User: The target is the EfeO-type cupredoxin-like domain-containing protein from Corynebacterium.

Target sequence: MDKQIQNFTWALFGLAMAAVLTIAAQHVAPQLLMAEQQPAQVHQAQAGNTVQVRIEGLRFVPDVIEAAPGQQLDIELHNTGDMTHDLVLGSKRTALLHPGQRDHISVTVDRSMQGWCSLPGHRQQGMVLDIRMR

Starting minibinder: DNPIEGELDEDRSLRFHVRAKDEAIEYLEEQGVDDEEAKLEVEDLIDFRFFELKRANGGRPVTDLRLMRREYRAVVDEWLAAR

Predicted structure:
């Protein structure tokens, strides 16, 4: 008698785990595949020029900016996605941007640094902007 | 629910989260922790707490700033005790 109940319990557990894995794969696998296939987008910043950064999903585009030591890096951030985002970079932060909104941020590049979106979970999902001092 | 009111609640929740998280990190710094890796680790724990609060709220935006302040300070205190 215990064997039939135990088998039923294992079958229900297996079905639940399969459903969880299927749902996770449907929501996560496309995002992981897209992230792995997309090359890093690098922008060479020129002194006196504002770098245009747009937000697409959970990504800054470009997500790498190369700048000279001591350069004042001016960024115009445009949220072209469908979620609220911001950019934290060094001691500076943009406003929280709703879809379609823009803001401006300026930093002096005195080391390589990383910016990110401070919205909960976004940095952990890879929403970062690398500033490479060269 | 009213879609406009739901958007305002989510916006308020996010603004409150950022404010409460910033205050918690300032508190961490006041306790003598200014290492950037430690602060990012604590921020990660605070973001996890935000999602725990949202889950406990039936998946709806949490708009209780006093609750967030209390909970995020507790994250800092727990981290300090464990270091």
């Amino acid at each position: 008698m215990d064997k039939q109940i135990q088998n039923f319990t294992w079958a229900l557990f297996g079905l639940a785990m399969a459903a969880v894995l299927t749902i996770a794969a449907q929501h996560v696998a496309p995002q992981l595949l897209m992230a792995e296939q997309q090359p890093a987008q690098v922008h060479q910043a020129q002194a006196g020029n504002t770098v245009q950064v747009r937000i697409e999903g959970l990504r800054f585009v470009p997500d790498v900016i190369e700048a000279a030591p001591g350069q004042q890096l001016d960024i115009e951030l445009h949220n072209t996605g469908d979620m609220t985002h911001d950019l934290v970079l060094g001691s500076k932060r943009t406003a929280l941007l709703h879809p379609g909104q823009r803001d401006h941020i300026s930093v002096t590049v005195d080391r390589s640094m990383q910016g990110w979106c401070s919205l909960p979970g976004h940095r952990q999902q890879g929403m970062v902007l690398d500033i490479r001092m060269r | 629910d009213n879609p406009i009111e739901g958007e305002l609640d989510e916006d308020r929740s996010l603004r409150f989260h950022v404010r409460a998280k910033d205050e918690a990190i300032e508190y961490l710094e006041e306790q003598g922790v200014d290492d950037e890796e430690a602060k990012l680790e604590v921020e990660d724990l605070i973001d996890f707490r935000f999602f725990e609060l949202k889950r406990a709220n039936g998946g709806r935006p949490v708009t209780d700033l006093r609750l967030m302040r209390r909970e995020y300070r507790a994250v800092v205190d727990e981290w300090l005790a464990a270091r």

Model: The structures and binding changes here are all computed from modelled interfaces, and none is measured.

User: The first trial is F48L, in the binder's second helix, where F48 has no steady contact with the target. Does it help or harm binding?

Model: It helps, according to the prediction. L48 makes no lasting contact either, so the interface does not explain the gain. The F48L design becomes the template, the best design so far, on which further changes are made.

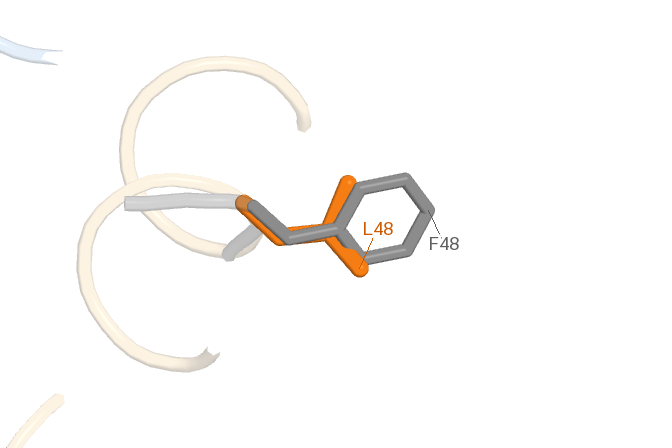
F48L, with no target residue close enough to draw; close-ups show the old side chain in gray, the new one in orange and target residues in blue. Throughout, dashed lines are the polar contacts of just the one model drawn; the text follows the consensus of the predictions, so the two can differ.

User: D44, also in the second helix, forms a salt bridge with the target's R123, and it hydrogen-bonds to and packs against the target's Q124. What follows from D44N?

Model: Decline, in predicted binding, so the template stays. N44 keeps the interactions with Q124 but loses the salt bridge. The binder's L40 also loses its packing on the target's W116 and its backbone hydrogen bond to R123. Asparagine is nearly the same shape as aspartate but neutral, which suggests that the negative charge matters here.

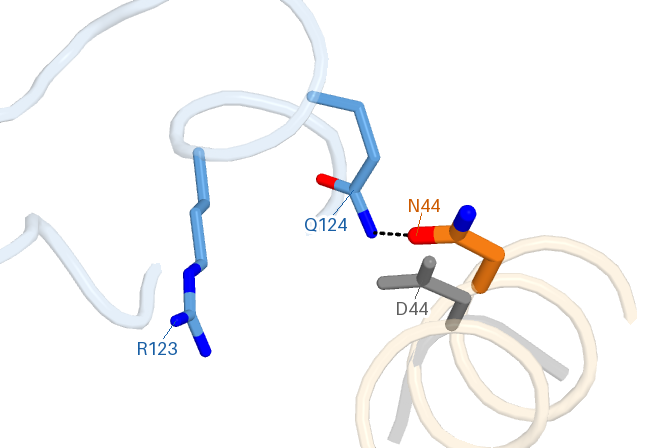
D44N, with the target's R123 and Q124.

User: Take the same aspartate, with its links to R123 and Q124. Does D44L bind more or less avidly than the template?

Model: Far less avidly, the model says, and it is dropped. L44 only packs against Q124. The binder's L40 loses the same contacts as before, and its D47 loses a hydrogen bond to Q124. The binder's E43 picks up a salt bridge with R123, but that does not make up the loss. Asparagine gives up the charge and leucine gives up hydrogen bonding too, which probably explains the steeper fall.

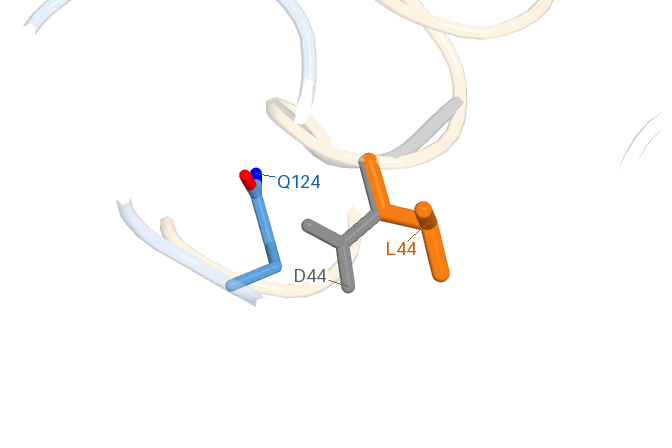
D44L, with the target's Q124 and the old binder laid onto the new pose.

User: K39 sits in the second helix with no regular target contact. If I were ordering K39E, should I expect better or worse binding?

Model: Neither; predicted binding is about the same, and K39 stays. E39 also makes no steady contact, so reversing the charge here seems to matter little.

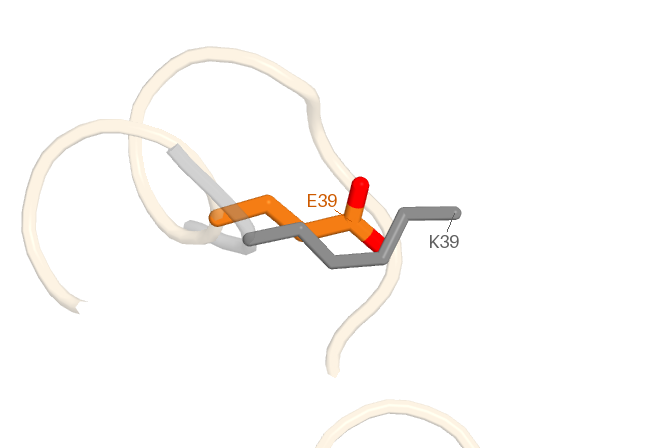
K39E, with no target residue near enough to show.

User: R19, in the first helix, likewise makes no steady contact. What does R19E do to affinity?

Model: It raises the predicted affinity, and R19E joins F48L in the template. E19 has no stable contact with the target, and the binder's D11 even loses its hydrogen bond to the target's H98, so the contacts do not account for the result. A longer-range electrostatic effect is possible, but that is a guess.

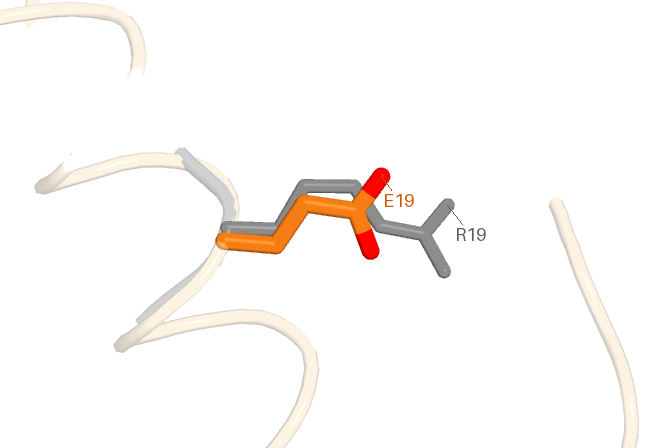
R19E, with no target residue in drawing range.

User: A38, in the second helix, has no lasting contact with the target. Will A38D let the binder engage more strongly?

Model: No, about as strongly in the model, so the template is unchanged. D38 finds no partner on the target, which may be why the added charge makes no difference.

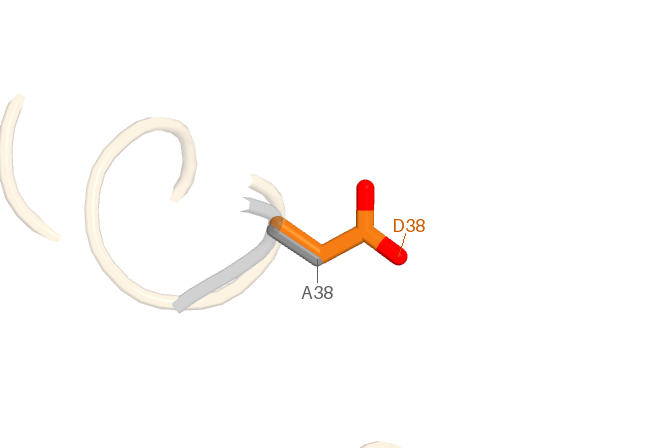
A38D, with no target residue close enough to appear.

User: V18, in the first helix, only grazes the target's R93, L96 and S118. Does V18L help or harm?

Model: Neither, really, in predicted binding, and valine stays. The longer leucine packs against the target's L96, S118 and L119. There is evidently room for it, but extra contact does not automatically bring a gain.

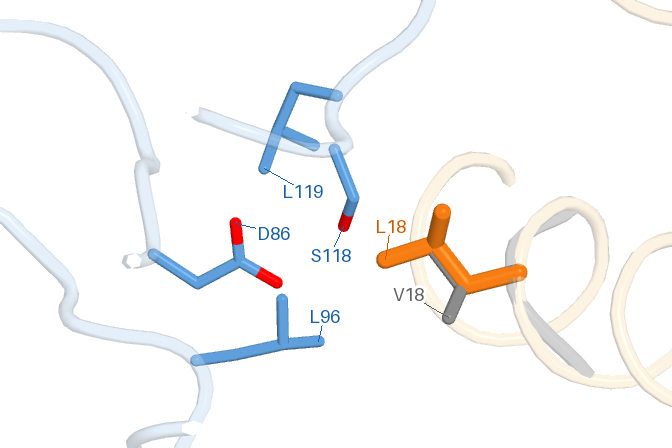
V18L, with the target's D86, L96, S118 and L119 and the old binder laid onto the new pose.

User: Starting again from that lightly touching valine, how would you sum up V18P?

Model: A steep predicted decline, and it is discarded. The model cannot place this variant on the target with confidence, so there are no new contacts to describe. Proline lacks the backbone NH needed for helical hydrogen bonding and tends to kink a helix. Since leucine is tolerated here, disruption of the first helix is the likely cause.

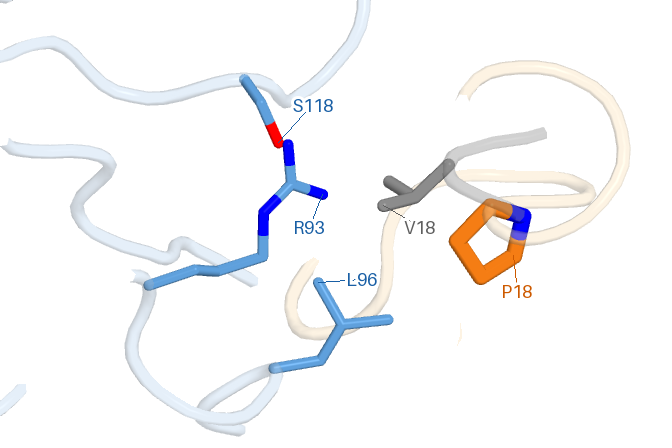
V18P laid onto the earlier design's pose, with the target's R93, L96 and S118.

User: D47, in the second helix, packs against the target's P120 and hydrogen-bonds to Q124 and the backbone of G121. Is D47E a more or less avid binder than the template?

Model: Much less avid, by prediction, so D47 stays. E47 still reaches P120 and G121 but loses the hydrogen bond to Q124, and the binder's D44 stops packing against Q124. The charge is unchanged, so length is the probable problem: one extra methylene seems to keep the carboxylate from bridging G121 and Q124.

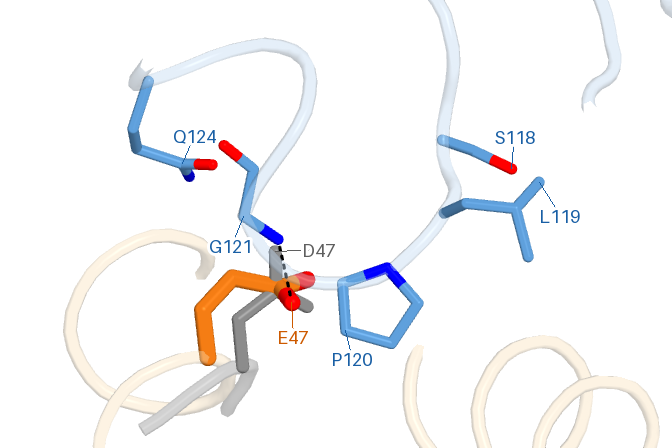
D47E, with the target's S118, L119, P120, G121 and Q124.

User: A74 is in the third helix and makes no steady target contact. Would A74E be a better or worse one to order?

Model: Neither, as its computed binding is about level with the template, which stays. E74 makes no regular contact either, and the position appears to accept a charge.

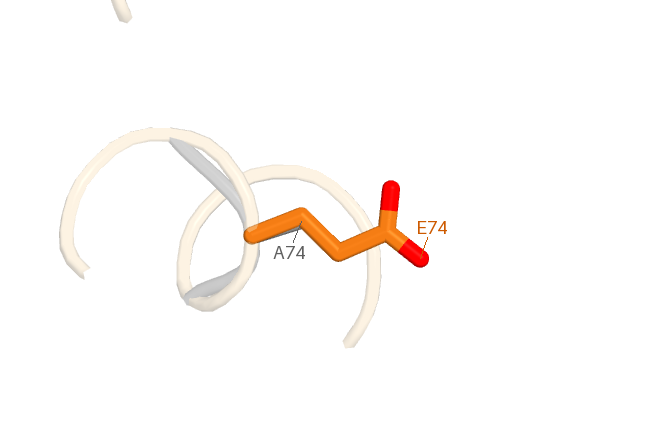
A74E, with the old binder laid onto the new pose and no target residue close enough to draw.

User: H17, in the first helix, packs against the target's P120, while A38 and A74 have no steady contacts. What does H17F/A38D/A74E do to affinity?

Model: It raises the modelled affinity, and all three changes enter the template. F17 packs against the target's L119 as well as P120, while D38 and E74 still have no steady partners. A nonpolar aromatic ring plausibly suits that leucine and proline surface better than the more polar histidine. A38D and A74E are each neutral alone, which points toward H17F, but no variant isolates it, so the gain belongs to the combination.

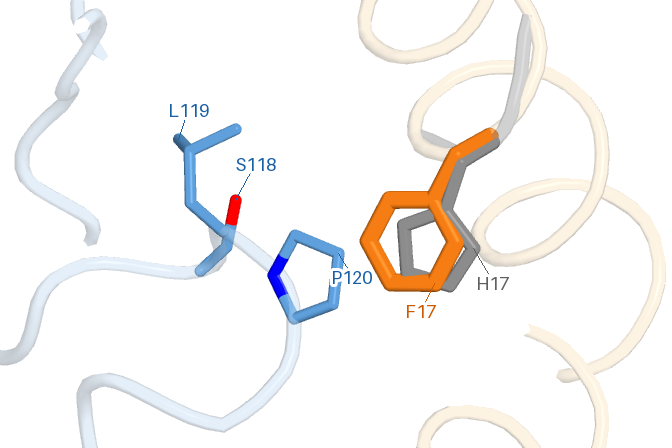
H17F, with the target's S118, L119 and P120 and the old binder laid onto the new pose.

User: In the first helix, R15 now just brushes the target's L96, and K21 hydrogen-bonds to the backbone of S118. In the second, E43 scarcely reaches the target's W116. Will R15Q/K21E/E43D engage more strongly?

Model: No, the prediction is for weaker binding, and the template holds. Q15 packs against L96, while E21 and D43 form salt bridges with the target's R93 and R123, respectively. However, the hydrogen bond to S118 goes, the binder's L14 comes off P120, and its F17 comes off L119. The new salt bridges may be worth less than what is lost along that loop, though no single change can be blamed.

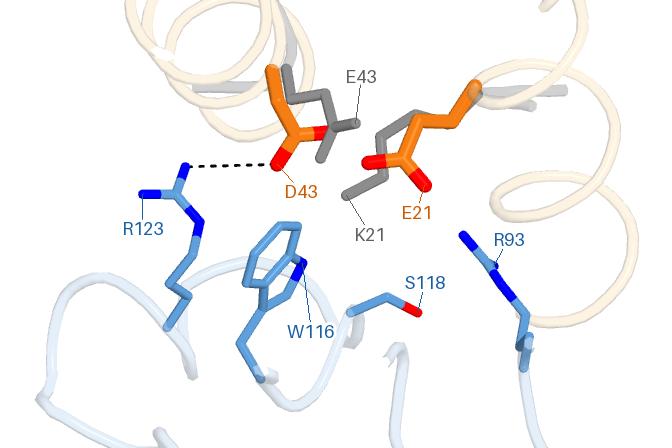
K21E and E43D, with the target's R93, W116, S118 and R123.

User: A81, near the end of the third helix, has no steady contact. Is A81V a help or a harm?

Model: Neither, as far as the model can tell, so A81 stays. V81 forms no lasting contact, and its added bulk seems to have nothing to act on.

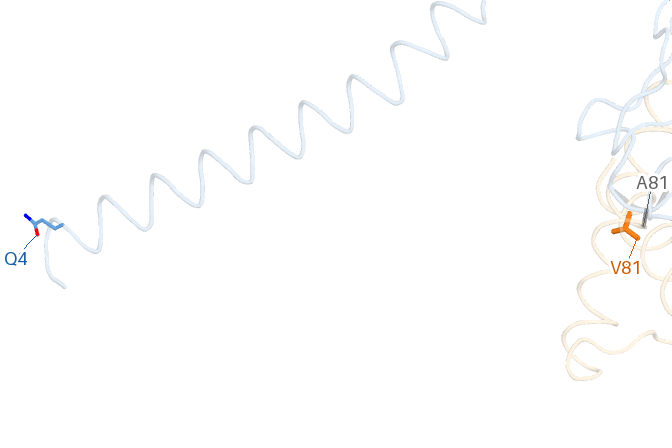
A81V, with the target's Q4.

User: Back at position 48, the template's leucine has no stable target contact. What is the consequence of L48E?

Model: None, for predicted binding, and leucine is kept. E48 makes no steady contact either. Since glutamate does about as well as leucine, the earlier gain may come from removing phenylalanine rather than from anything leucine offers.

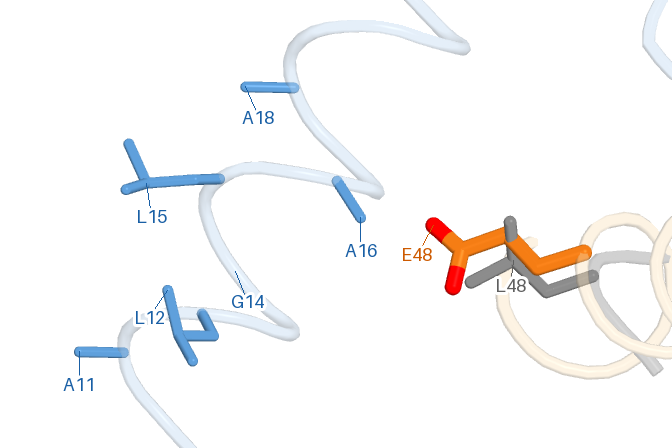
L48E, with the target's A11, L12, G14, L15, A16 and A18.

User: F51, in the second helix, packs against the target's P120. Does F51V bind more or less avidly?

Model: Less avidly, in the prediction, so F51 remains. V51 has no steady contact with the target. Aromatic rings stack well against proline, and valine is probably too short to reach it.

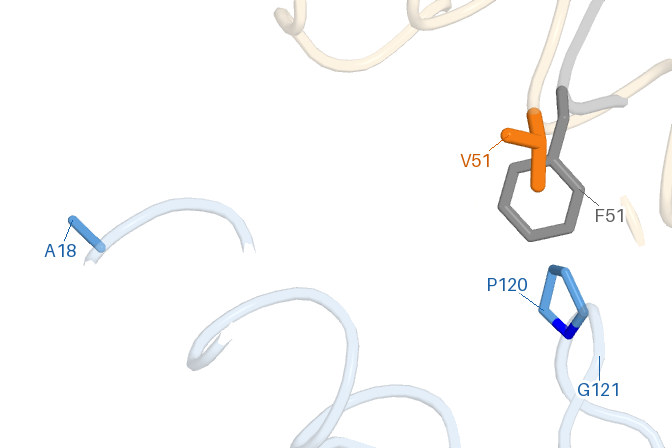
F51V, with the target's A18, P120 and G121.

User: R15 lightly touches the target's L96, L40 in the second helix packs against W116 and R123, and A82 in the third has no steady contact. Should I expect better or worse from ordering R15F/L40M/A82S?

Model: Worse; modelled binding drops, and the set is not kept. The binder shifts on the target. F15 packs against L96, and S82 makes no steady contact. M40 packs against R123 and makes a backbone hydrogen bond to it, but no longer rests on W116. Losing the tryptophan contact or moving the binder could be responsible, but the changes cannot be separated.

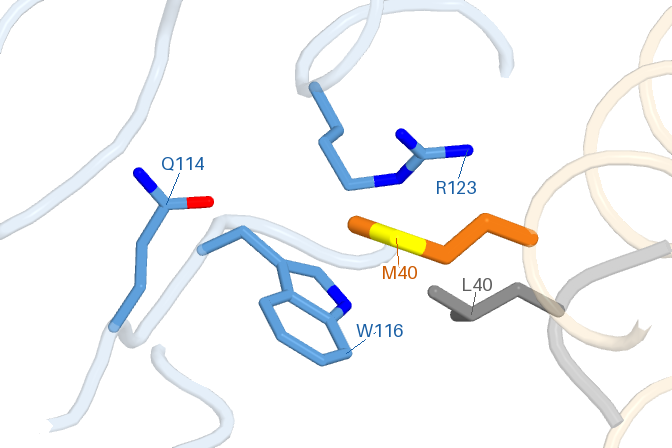
L40M, with the target's Q114, W116 and R123.

User: In the current template, V18 packs against the target's L96, and F50 and F51 in the second helix lie against P120. What does V18I/F50V/F51I do to affinity?

Model: It lowers the predicted affinity sharply, and the template stands. The binder settles in a different position, where I18 only skims the target's D86, R93, L96 and S118. V50 still meets P120, but I51 has no steady contact. The binder's F17 also loses L119, and its K21 loses the hydrogen bond to S118. Stripping aromatic rings from around P120 is a plausible cause and agrees with F51V, although this trial cannot apportion the loss.

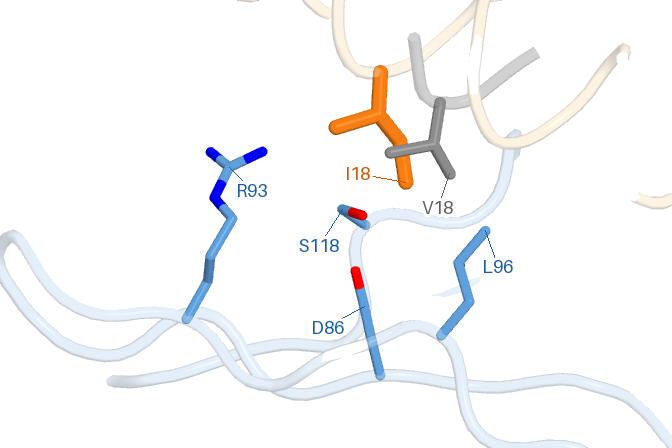
V18I, with the target's D86, R93, L96 and S118.

User: E78, in the third helix, has no regular contact with the target. Will E78N engage it more strongly?

Model: No, it is expected to bind about as strongly, so E78 stays. N78 makes no steady contact either, and the charge here appears dispensable.

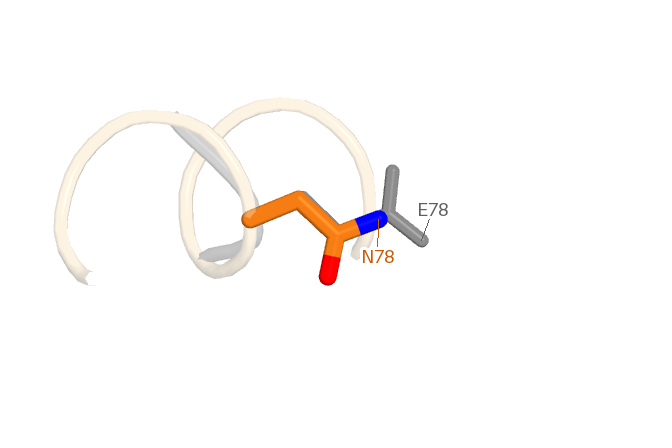
E78N, with the old binder laid onto the new pose and no target residue near enough to show.

User: Which design comes out best overall?

Model: The template carrying H17F/R19E/A38D/F48L/A74E. It is predicted to bind far better than the starting design, and its interface is modelled with confidence.

Final sequence: DNPIEGELDEDRSLRFFVEAKDEAIEYLEEQGVDDEEDKLEVEDLIDLRFFELKRANGGRPVTDLRLMRREYREVVDEWLAAR

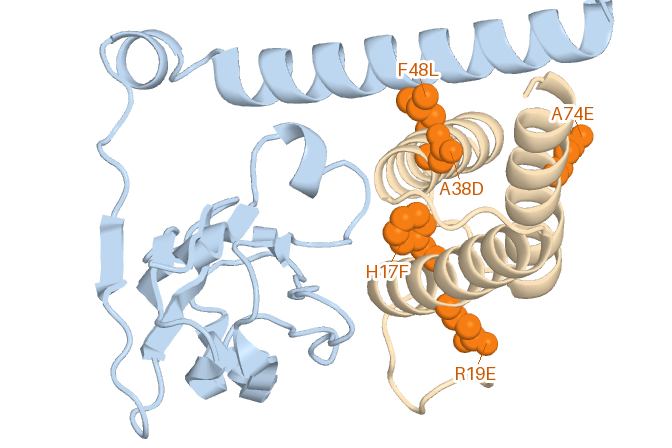
The whole final complex, with the target in pale blue, the binder in pale orange and the side chains that differ from the start as orange spheres.

User: What does this target want from a binder?

Model: The predictions favor nonpolar cover for the target's loop at L119 and P120. The binder's L14 and F17 lie against both residues, and F50 and F51 against P120. The case for a large aromatic side chain is clearest at 51 and only suggestive at 17 and 50.

Beside that patch, they favor aspartate at binder position 44, charged to pair with the target's R123 and able to hydrogen-bond to Q124. They favor it at 47 too, where its short side chain links G121 and Q124.

Around these, the best design rests L40 on the target's W116 and R123, V18 on L96 and D11 on H98, while K21 hydrogen-bonds to the S118 backbone and D22 pairs with R93. Leucine is also tolerated at 18. Away from the steady contacts, the model prefers glutamate to arginine at 19 and leucine to phenylalanine at 48, for unclear reasons, and is indifferent to the single changes at 38, 39, 74, 78 and 81.

The predictions argue against neutralizing D44, lengthening D47, shrinking F51 or putting proline at 18. They also caution against judging a change by the contacts it adds, since variants with new salt bridges or extra packing can fare no better, or worse.